# Side-chain edits in a minibinder against a Corynebacterium SCP domain-containing protein

The target was an SCP domain-containing protein from Corynebacterium.

Target sequence: MTAGAIAATAVIAFLPQAALAHDCEDEHVAEIVRLTNEKREEQGLAHVDCDDELVRGSQEWAEHMREVHDLEHGDGAFSENIAWYGGEAQPDELVDGWMKSAAHRGNMLDSEASAMGVGWSHSEEDGTYVVQRFS

Starting binder sequence: PKLRIRERYEDRDDDDVVPQTGILVLVEDDDNELKMSFRFTPAQVAALKKEKKERRAAKGGKKR

Predicted complex (target, then binder):
Amino acid sequence: MTAGAIAATAVIAFLPQAALAHDCEDEHVAEIVRLTNEKREEQGLAHVDCDDELVRGSQEWAEHMREVHDLEHGDGAFSENIAWYGGEAQPDELVDGWMKSAAHRGNMLDSEASAMGVGWSHSEEDGTYVVQRFS
Amino acid sequence: PKLRIRERYEDRDDDDVVPQTGILVLVEDDDNELKMSFRFTPAQVAALKKEKKERRAAKGGKKR
Repeated sequence: MTAGAIAATAVIAFLPQAALAHDCEDEHVAEIVRLTNEKREEQGLAHVDCDDELVRGSQEWAEHMREVHDLEHGDGAFSENIAWYGGEAQPDELVDGWMKSAAHRGNMLDSEASAMGVGWSHSEEDGTYVVQRFS
Repeated sequence: PKLRIRERYEDRDDDDVVPQTGILVLVEDDDNELKMSFRFTPAQVAALKKEKKERRAAKGGKKR
């Protein structure tokens, strides 16, 4: 005779494993926004706000570039910096890289920009594709 | 710095054209590459064209 019931109530919330929905709380997004605003502060500029809609569009575009294995610009009412790196990129190296270019730096330091978004797509096979958009 | 510029396509002082897009490649010491590209808004292009025209006029005005 076996007696005894152990009632364990496990509430398991199954989250779909769809393409990652990135928002302003994503760690890569937040870090690139922070680093961008550091560079803006050094120039006496106002911070840009992280905009979830720009993030969603930027993430969709980063995933597109990785799928097609090519750098290309998206269309829209935004300025855009993009990058590819063959390994796992680090946010600070990307921001510092963009700052070495007058044109890319100009997008990051545009006094008319008030919002930004970031996309980040990586795999071991394809490397890292990054999108930075400003409006 | 770990990354050095090996190729540059975005900065041409001799041209009358301000490109809306351009590519820069930075290369690490072990030949790994960071490829970058920028896109300006039309307003940014217009502002850069104005600045470039003014700079060339000032440069030409100094030659007598």

All structures, and every verdict on whether an edit strengthened, weakened or preserved binding, were computed rather than measured.

## Trial 1: F40Y

F40Y added a hydroxyl to a ring in the binder's third strand that rested against the target's A103 and N107. When it was introduced, predicted binding became far looser, and the starting design remained the running best. The variant could not be placed reliably on the target. Possibly the site had no room for the hydroxyl, or no partner to repay its removal from water.

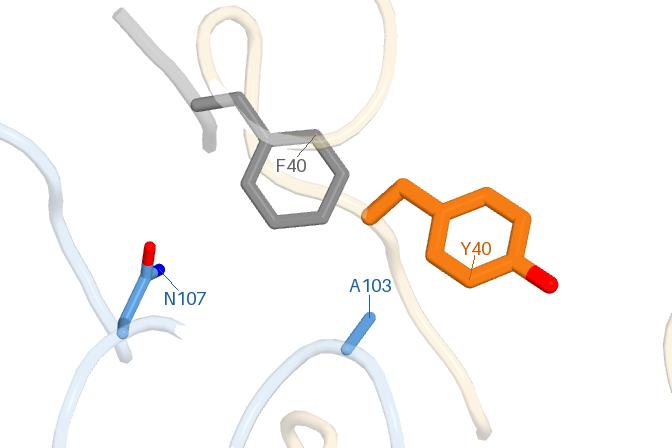
F40Y overlaid on the earlier design's pose, with the old side chain gray, the new one orange and target residues A103 and N107 blue. Dashes in these pictures mark polar contacts in a single prediction; some don't hold up in repeat predictions, and the text doesn't count them.

## Trial 2: K35D

K35D reversed the charge of a third-strand residue that lay against the target's W84 and hydrogen-bonded to it, backbone to backbone. With this edit, the binder was predicted to be much poorer than the running best. No dependable bound arrangement emerged. Aspartate is generally ill suited to β-strands, so it may have disturbed the backbone pairing.

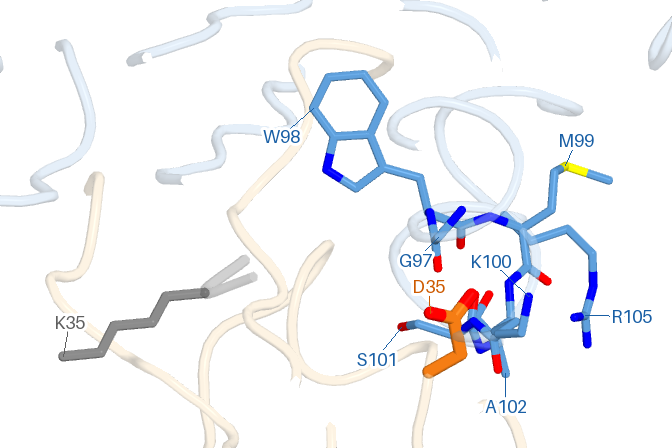
K35D overlaid on the earlier design's pose, with target residues G97 through A102 and R105.

## Trial 3: E28D

E28D shortened a second-strand side chain that touched and hydrogen-bonded to the target's Y85, close to the like charge of target E93. Predicted binding went up, and the variant became the running best. D28 kept the hydrogen bond, gave up the packing and no longer sat close to E93. Less repulsion between the acids probably outweighed the lost contact.

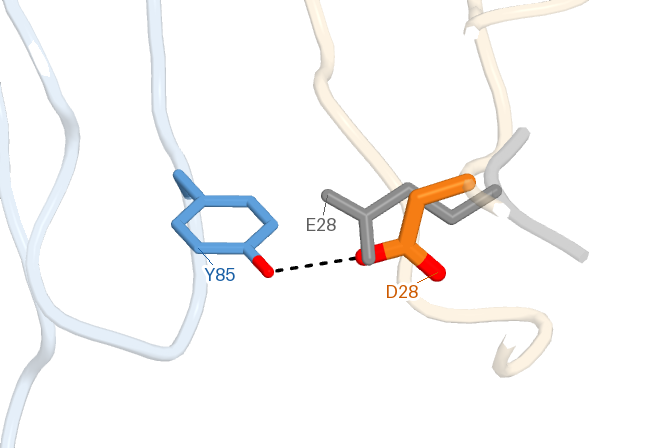
E28D beside target residue Y85.

## Trial 4: F40D

F40D put a small acid in place of the third-strand ring that covered target A103 and N107. Computed affinity fell sharply, and the edit was dropped. D40 formed a hydrogen bond to N107, but the packing was gone. Together with the tyrosine result, this suggested that the site preferred a wholly nonpolar ring.

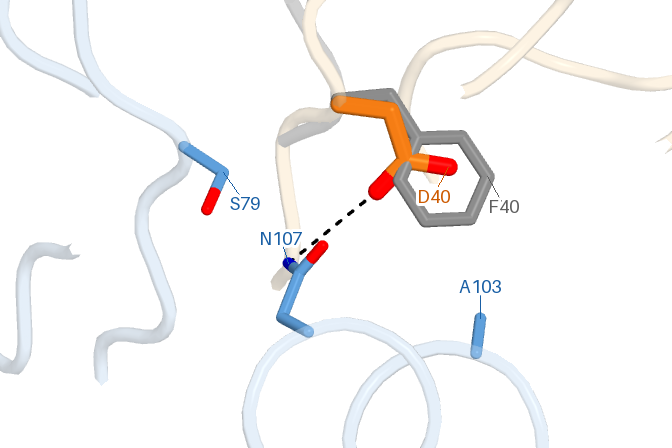
F40D with target residues S79, A103 and N107.

## Trial 5: K35Q

K35Q removed the charge from the third-strand residue paired with the target's W84. Introducing it left predicted binding about steady, so the running best was unchanged. Q35 preserved both the backbone hydrogen bond and the packing. A positive charge therefore seemed unnecessary here, provided the side chain suited a strand and could lie along the tryptophan.

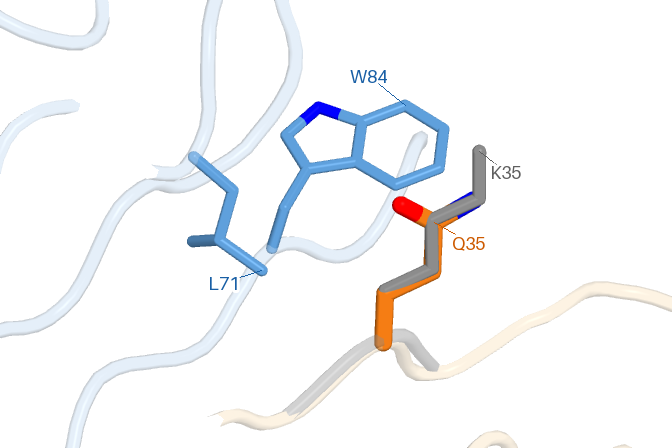
K35Q with target residues L71 and W84.

## Trial 6: E33M

E33M replaced a third-strand acid that only grazed target W84, Y85 and G86. The resulting binder was predicted to be on par with the running best and was not kept. Methionine made the same marginal contact, and the position was probably too peripheral for added hydrophobicity to count.

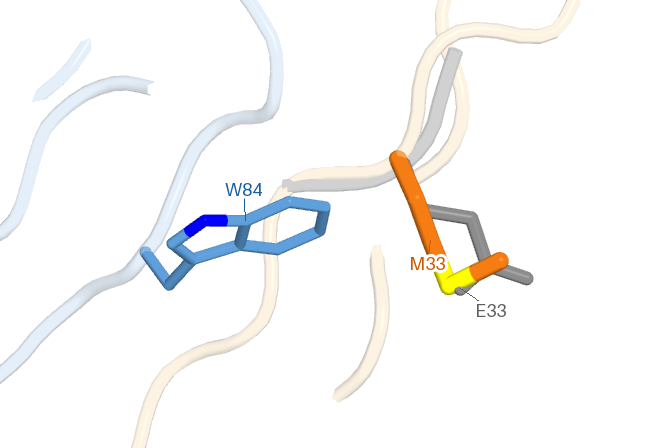
E33M near target residue W84.

## Trial 7: P1K+L3F+K35M

P1K and L3F altered the binder's N-terminal loop, where P1 had no lasting target contact and L3 leaned on target K100. K35M altered the third-strand partner of target W84. Predicted binding rose greatly, and all three edits were carried forward.

K1 formed a salt bridge and a backbone hydrogen bond with target E93, bonded to the backbone of target E88, and lay against target Y85 and E93. F3 also settled on Y85 and E93, while M35 preserved the W84 contacts. Elsewhere, binder M36 gained contact with target A83 and L94, and binder L24 drew back from target S101. The loop plausibly gave an extra anchor through complementary charge and aromatic packing, but this trial alone could not divide the credit.

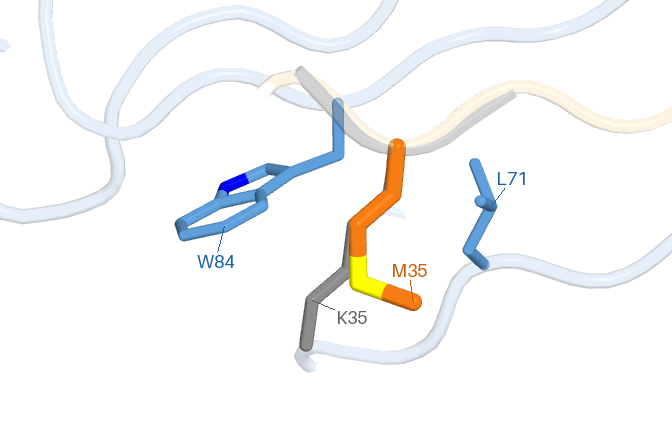
K35M with target residues L71 and W84.

## Trial 8: I5E+T21L+D28Y

I5E placed an acid in the first strand, where I5 touched target K100. In the second strand, T21L changed a residue resting on target H73, and D28Y replaced the hydrogen-bond partner of target Y85. When they were introduced together, modelled binding was far looser, and none was kept. The variant had no trustworthy placement, so contacts could not show which edit was responsible.

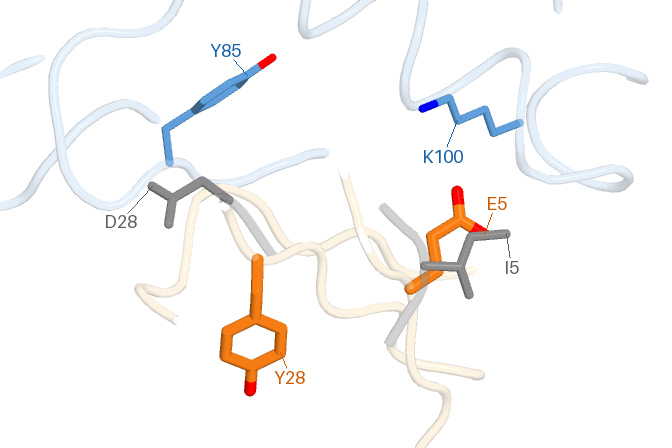
I5E and D28Y with target residues Y85 and K100.

## Trial 9: K1R

K1R exchanged one positive side chain for another at the binder's N-terminus, where lysine engaged target Y85, E88 and E93. This binder was expected to roughly match the running best, which stayed in place. R1 kept the E93 salt bridge, the bond to the E88 backbone and the Y85 packing, and added a hydrogen bond to Y85. Binder N32 also met that ring, but the other E93 contacts lapsed. The two basic residues appeared largely interchangeable.

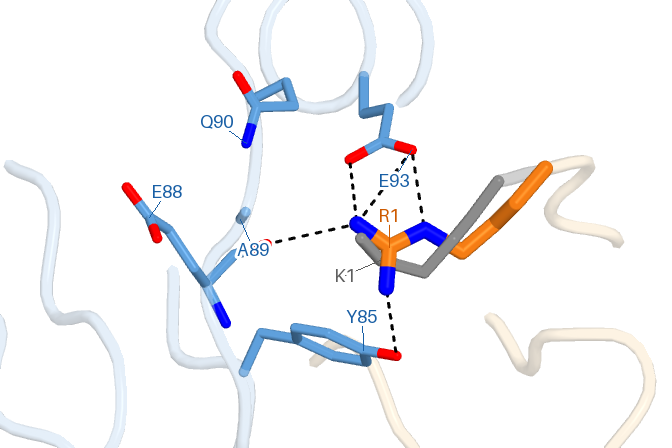
K1R with target residues Y85, E88, A89, Q90 and E93.

## Trial 10: F3Q

F3Q swapped the loop phenylalanine lying on target Y85 and E93 for a polar amide. Predicted binding went down, so F3 was retained. Q3 found no stable contact, and binder K1 lost its Y85 packing and its backbone-mediated bonds to target E88 and E93. New contacts from binder L24 and N32 did not compensate. The ring likely both supplied packing and steadied the loop.

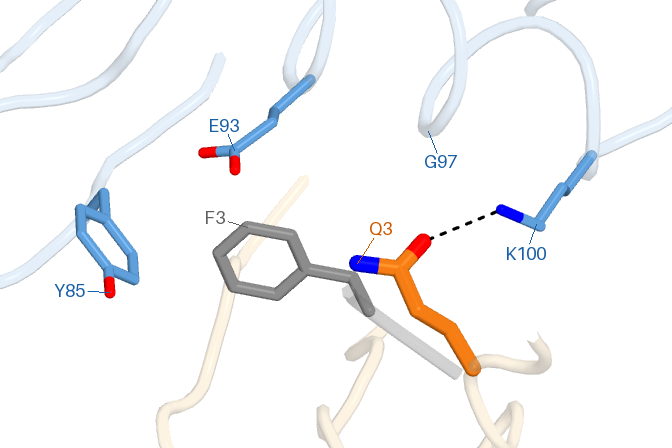
F3Q with target residues Y85, E93, G97 and K100.

## Trial 11: D28I

D28I put a branched hydrophobic residue in place of the second-strand aspartate that hydrogen-bonded to target Y85. Computed affinity dropped steeply, and the edit was discarded. I28 touched Y85 but could not form the bond. Binder K1 again lost part of its hold, although binder F3, L24 and N32 gained contacts. A short polar partner seemed to serve Y85 better than nonpolar bulk, which may also have displaced the N-terminal loop.

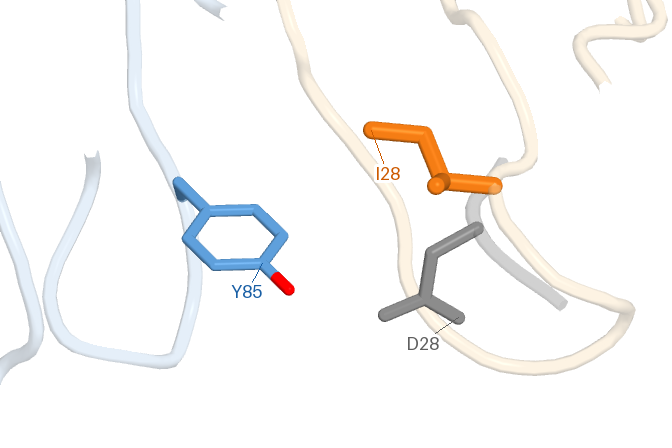
D28I beside target residue Y85.

## Trial 12: F38Q

F38Q replaced a third-strand ring seated on target A103 and H104, at a position whose backbone bonded to target H73 and H104. Introducing it gave much looser predicted binding, and the running best stood. Q38 kept those contacts and added packing and a hydrogen bond with target N107, while binder Q44 lost its own bond to N107. The added contacts probably could not repay the cost of burying an amide where a hydrophobic ring had been.

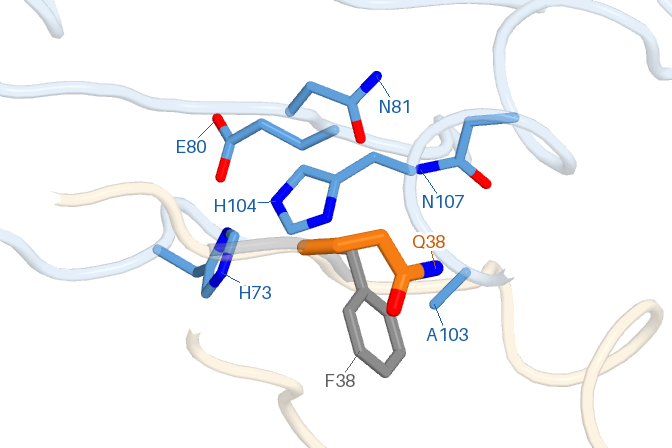
F38Q with target residues including H73, A103, H104 and N107.

## Trial 13: K1P+R8V+E51R

K1P removed the terminal lysine that engaged target Y85, E88 and E93. R8V changed a first-strand residue that only brushed target K100 and S101, and E51R reversed a helix charge with no regular target contact. The edited binder was predicted to be level with the running best and was not adopted. None of the new residues held a steady contact. Unless the other edits offset its loss, the K1 salt bridge mattered less than the structure suggested.

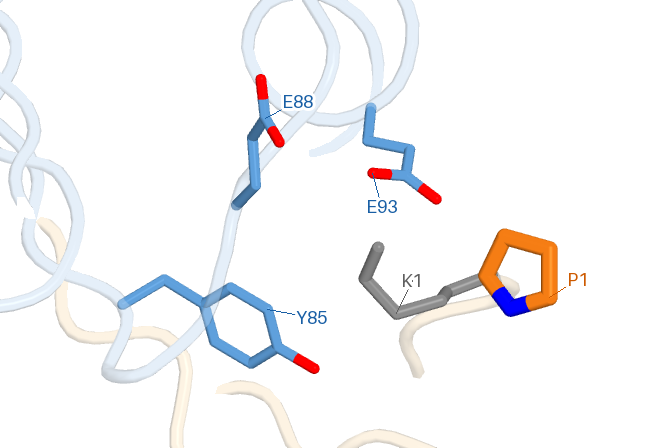
K1P with target residues Y85, E88 and E93.

## Trial 14: F38S

F38S shrank the third-strand side chain on target A103 and H104 to a small polar group. Modelled binding went far down, so F38 stayed. Serine kept the backbone bonds and still touched both residues. Binder T21 lost contact with target H73, while binder L24 reached target S101. As with glutamine, the likely cost was lost hydrophobic burial, since touching the same neighbors does not mean filling the same space.

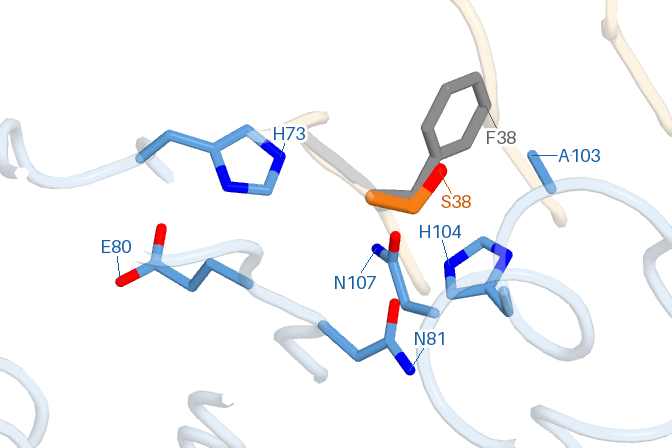
F38S with target residues including H73, A103, H104 and N107.

## Trial 15: L24Q+E33I+Q44I

L24Q changed a second-strand residue that skimmed target G97, S101 and H104, and E33I changed a third-strand residue at the fringe of target W84, Y85 and G86. Q44I removed a helix amide bonded to target N107 and D110. The affinity prediction was sharply lower, and the set was rejected. No convincing complex was obtained. Isoleucine cannot make glutamine's side-chain hydrogen bonds, which offered one possible reason, but no edit was tested alone.

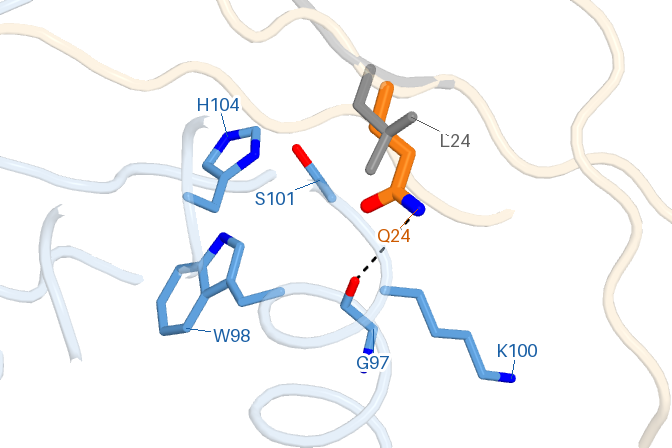
L24Q with target residues G97, W98, K100, S101 and H104.

## Trial 16: A47R

A47R placed a long, positive side chain on the binder's helix, where alanine had made no sustained target contact. When it was introduced, predicted binding tightened, and the variant became the running best. R47 formed a salt bridge with target D110. Binder R8 and L24 gained contact with target S101, and L24 with target H104, while binder M36 left H104 and binder R39 lost a bond to the backbone of target G74. Arginine probably helped by reaching an opposite charge beyond alanine's range.

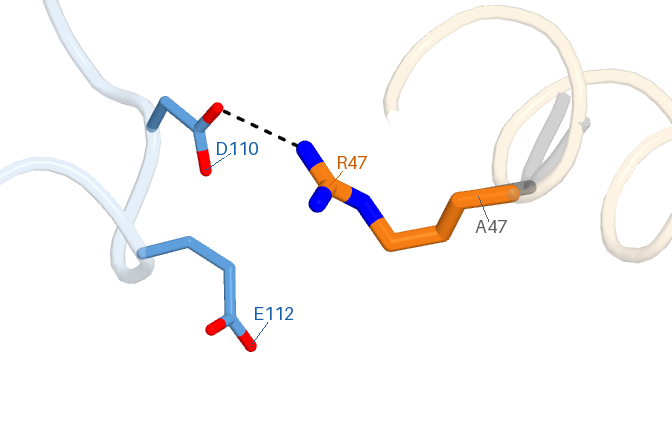
A47R with target residues D110 and E112.

## Trial 17: M36Q

M36Q put an amide in place of the third-strand methionine nestled among target A83, L94, G97 and W98. With it, the binder was predicted to be poorer than the running best, so M36 remained. Q36 hydrogen-bonded to the backbones of G97 and W98 and touched both, along with target H104, but no longer met A83 or L94. Binder R8 and L24 also lost contacts, while N32 and R39 gained some. This largely nonpolar patch apparently valued hydrophobic packing above new hydrogen bonds.

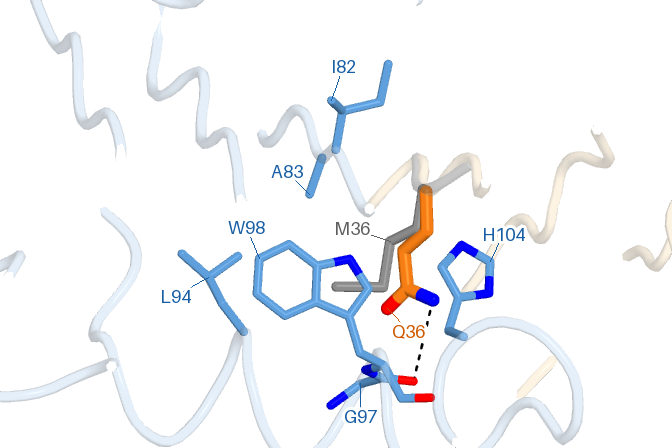
M36Q with target residues I82, A83, L94, G97, W98 and H104.

## Trial 18: D28F

D28F substituted an aromatic ring for the second-strand aspartate bonded to target Y85. Predicted binding went down by a wide margin, and D28 was kept. F28 scarcely reached Y85, and binder K1 lost the same contacts with target Y85, E88 and E93 as it had with isoleucine here. This supported the inference that position 28 needed a compact hydrogen-bond acceptor.

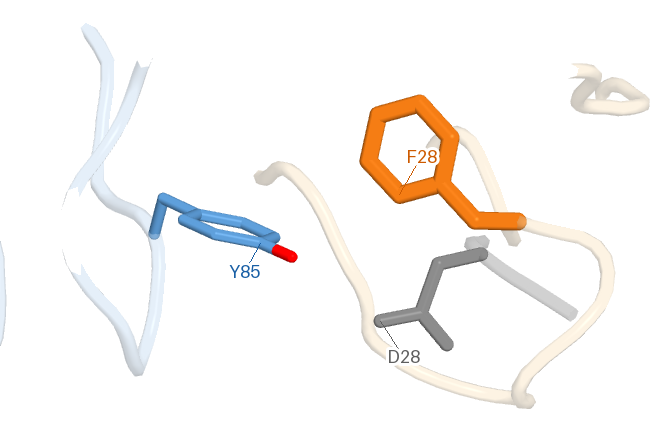
D28F beside target residue Y85.

## Trial 19: K1P+F3I+F38A

K1P and F3I changed the loop residues that together held target Y85, E88 and E93, and F38A removed the third-strand ring from target A103 and H104. Computed affinity was far lower, and none of the edits was retained.

P1 and I3 made only glancing contact. A38 still touched A103 and H104 but lost its backbone bond to target H73. Binder R8 and T21 lost contacts too, despite gains at N32 and M36. Earlier trials made the missing rings plausible causes, though their shares could not be separated.

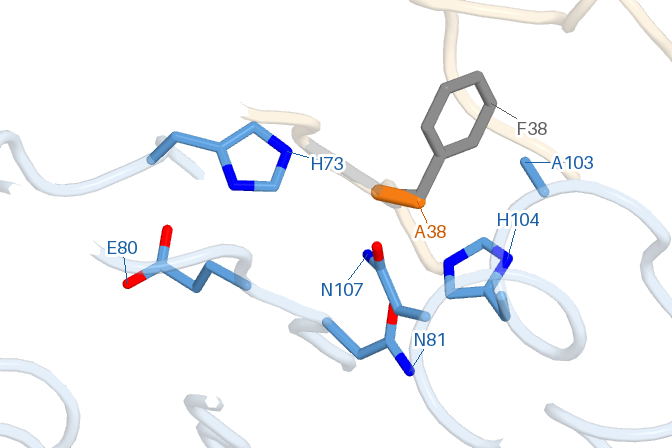
F38A with target residues including H73, A103, H104 and N107.

## The final design: P1K+L3F+E28D+K35M+A47R

The best design overall came from trial 16 and included the edits from trials 3 and 7. It was predicted to bind far better than the start, with a confidently modelled interface.

Final binder sequence: KKFRIRERYEDRDDDDVVPQTGILVLVDDDDNELMMSFRFTPAQVARLKKEKKERRAAKGGKKR

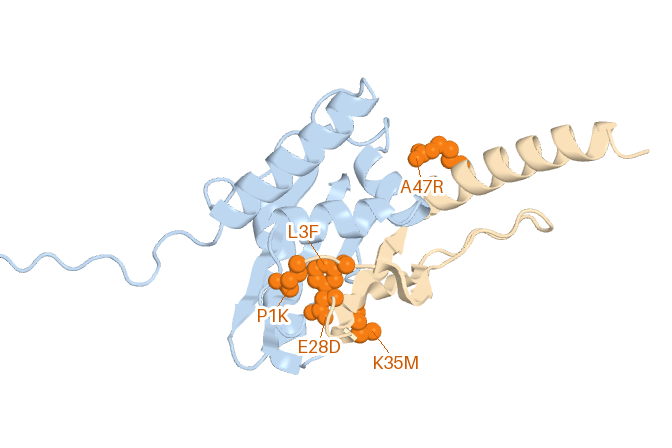
The whole final complex, with the target pale blue, the binder pale orange and side chains that differ from the start as orange spheres.

## What the predictions favored for this target

The binder's third strand carried the modelled interface, with positions 35, 37 and 39 pairing with the backbones of target W84, I82 and E80. Along it, the predictions favored large nonpolar side chains facing the target's helices: methionine at 36 against target L94, G97 and W98, and phenylalanine at 38 and 40 around target A103. Binder position 35 accepted lysine, glutamine or methionine, all long and comfortable in a strand.

Around that core, the predictions favored a short acid at binder position 28 to hydrogen-bond with target Y85, an aromatic ring at 3 to lie on Y85 and target E93, and arginine at 47 to pair with target D110. Binder Q44 supplied hydrogen bonds to target N107 and D110, though its value was never isolated. Binder positions 1 and 33 appeared more forgiving.

The changes to avoid in the binder were polar or small replacements at 38, tyrosine or aspartate at 40, glutamine at 3 or 36, aspartate at 35, and hydrophobic bulk at 28. At 36, 38 and 40, trading a nonpolar side chain for a new hydrogen bond lowered predicted binding every time.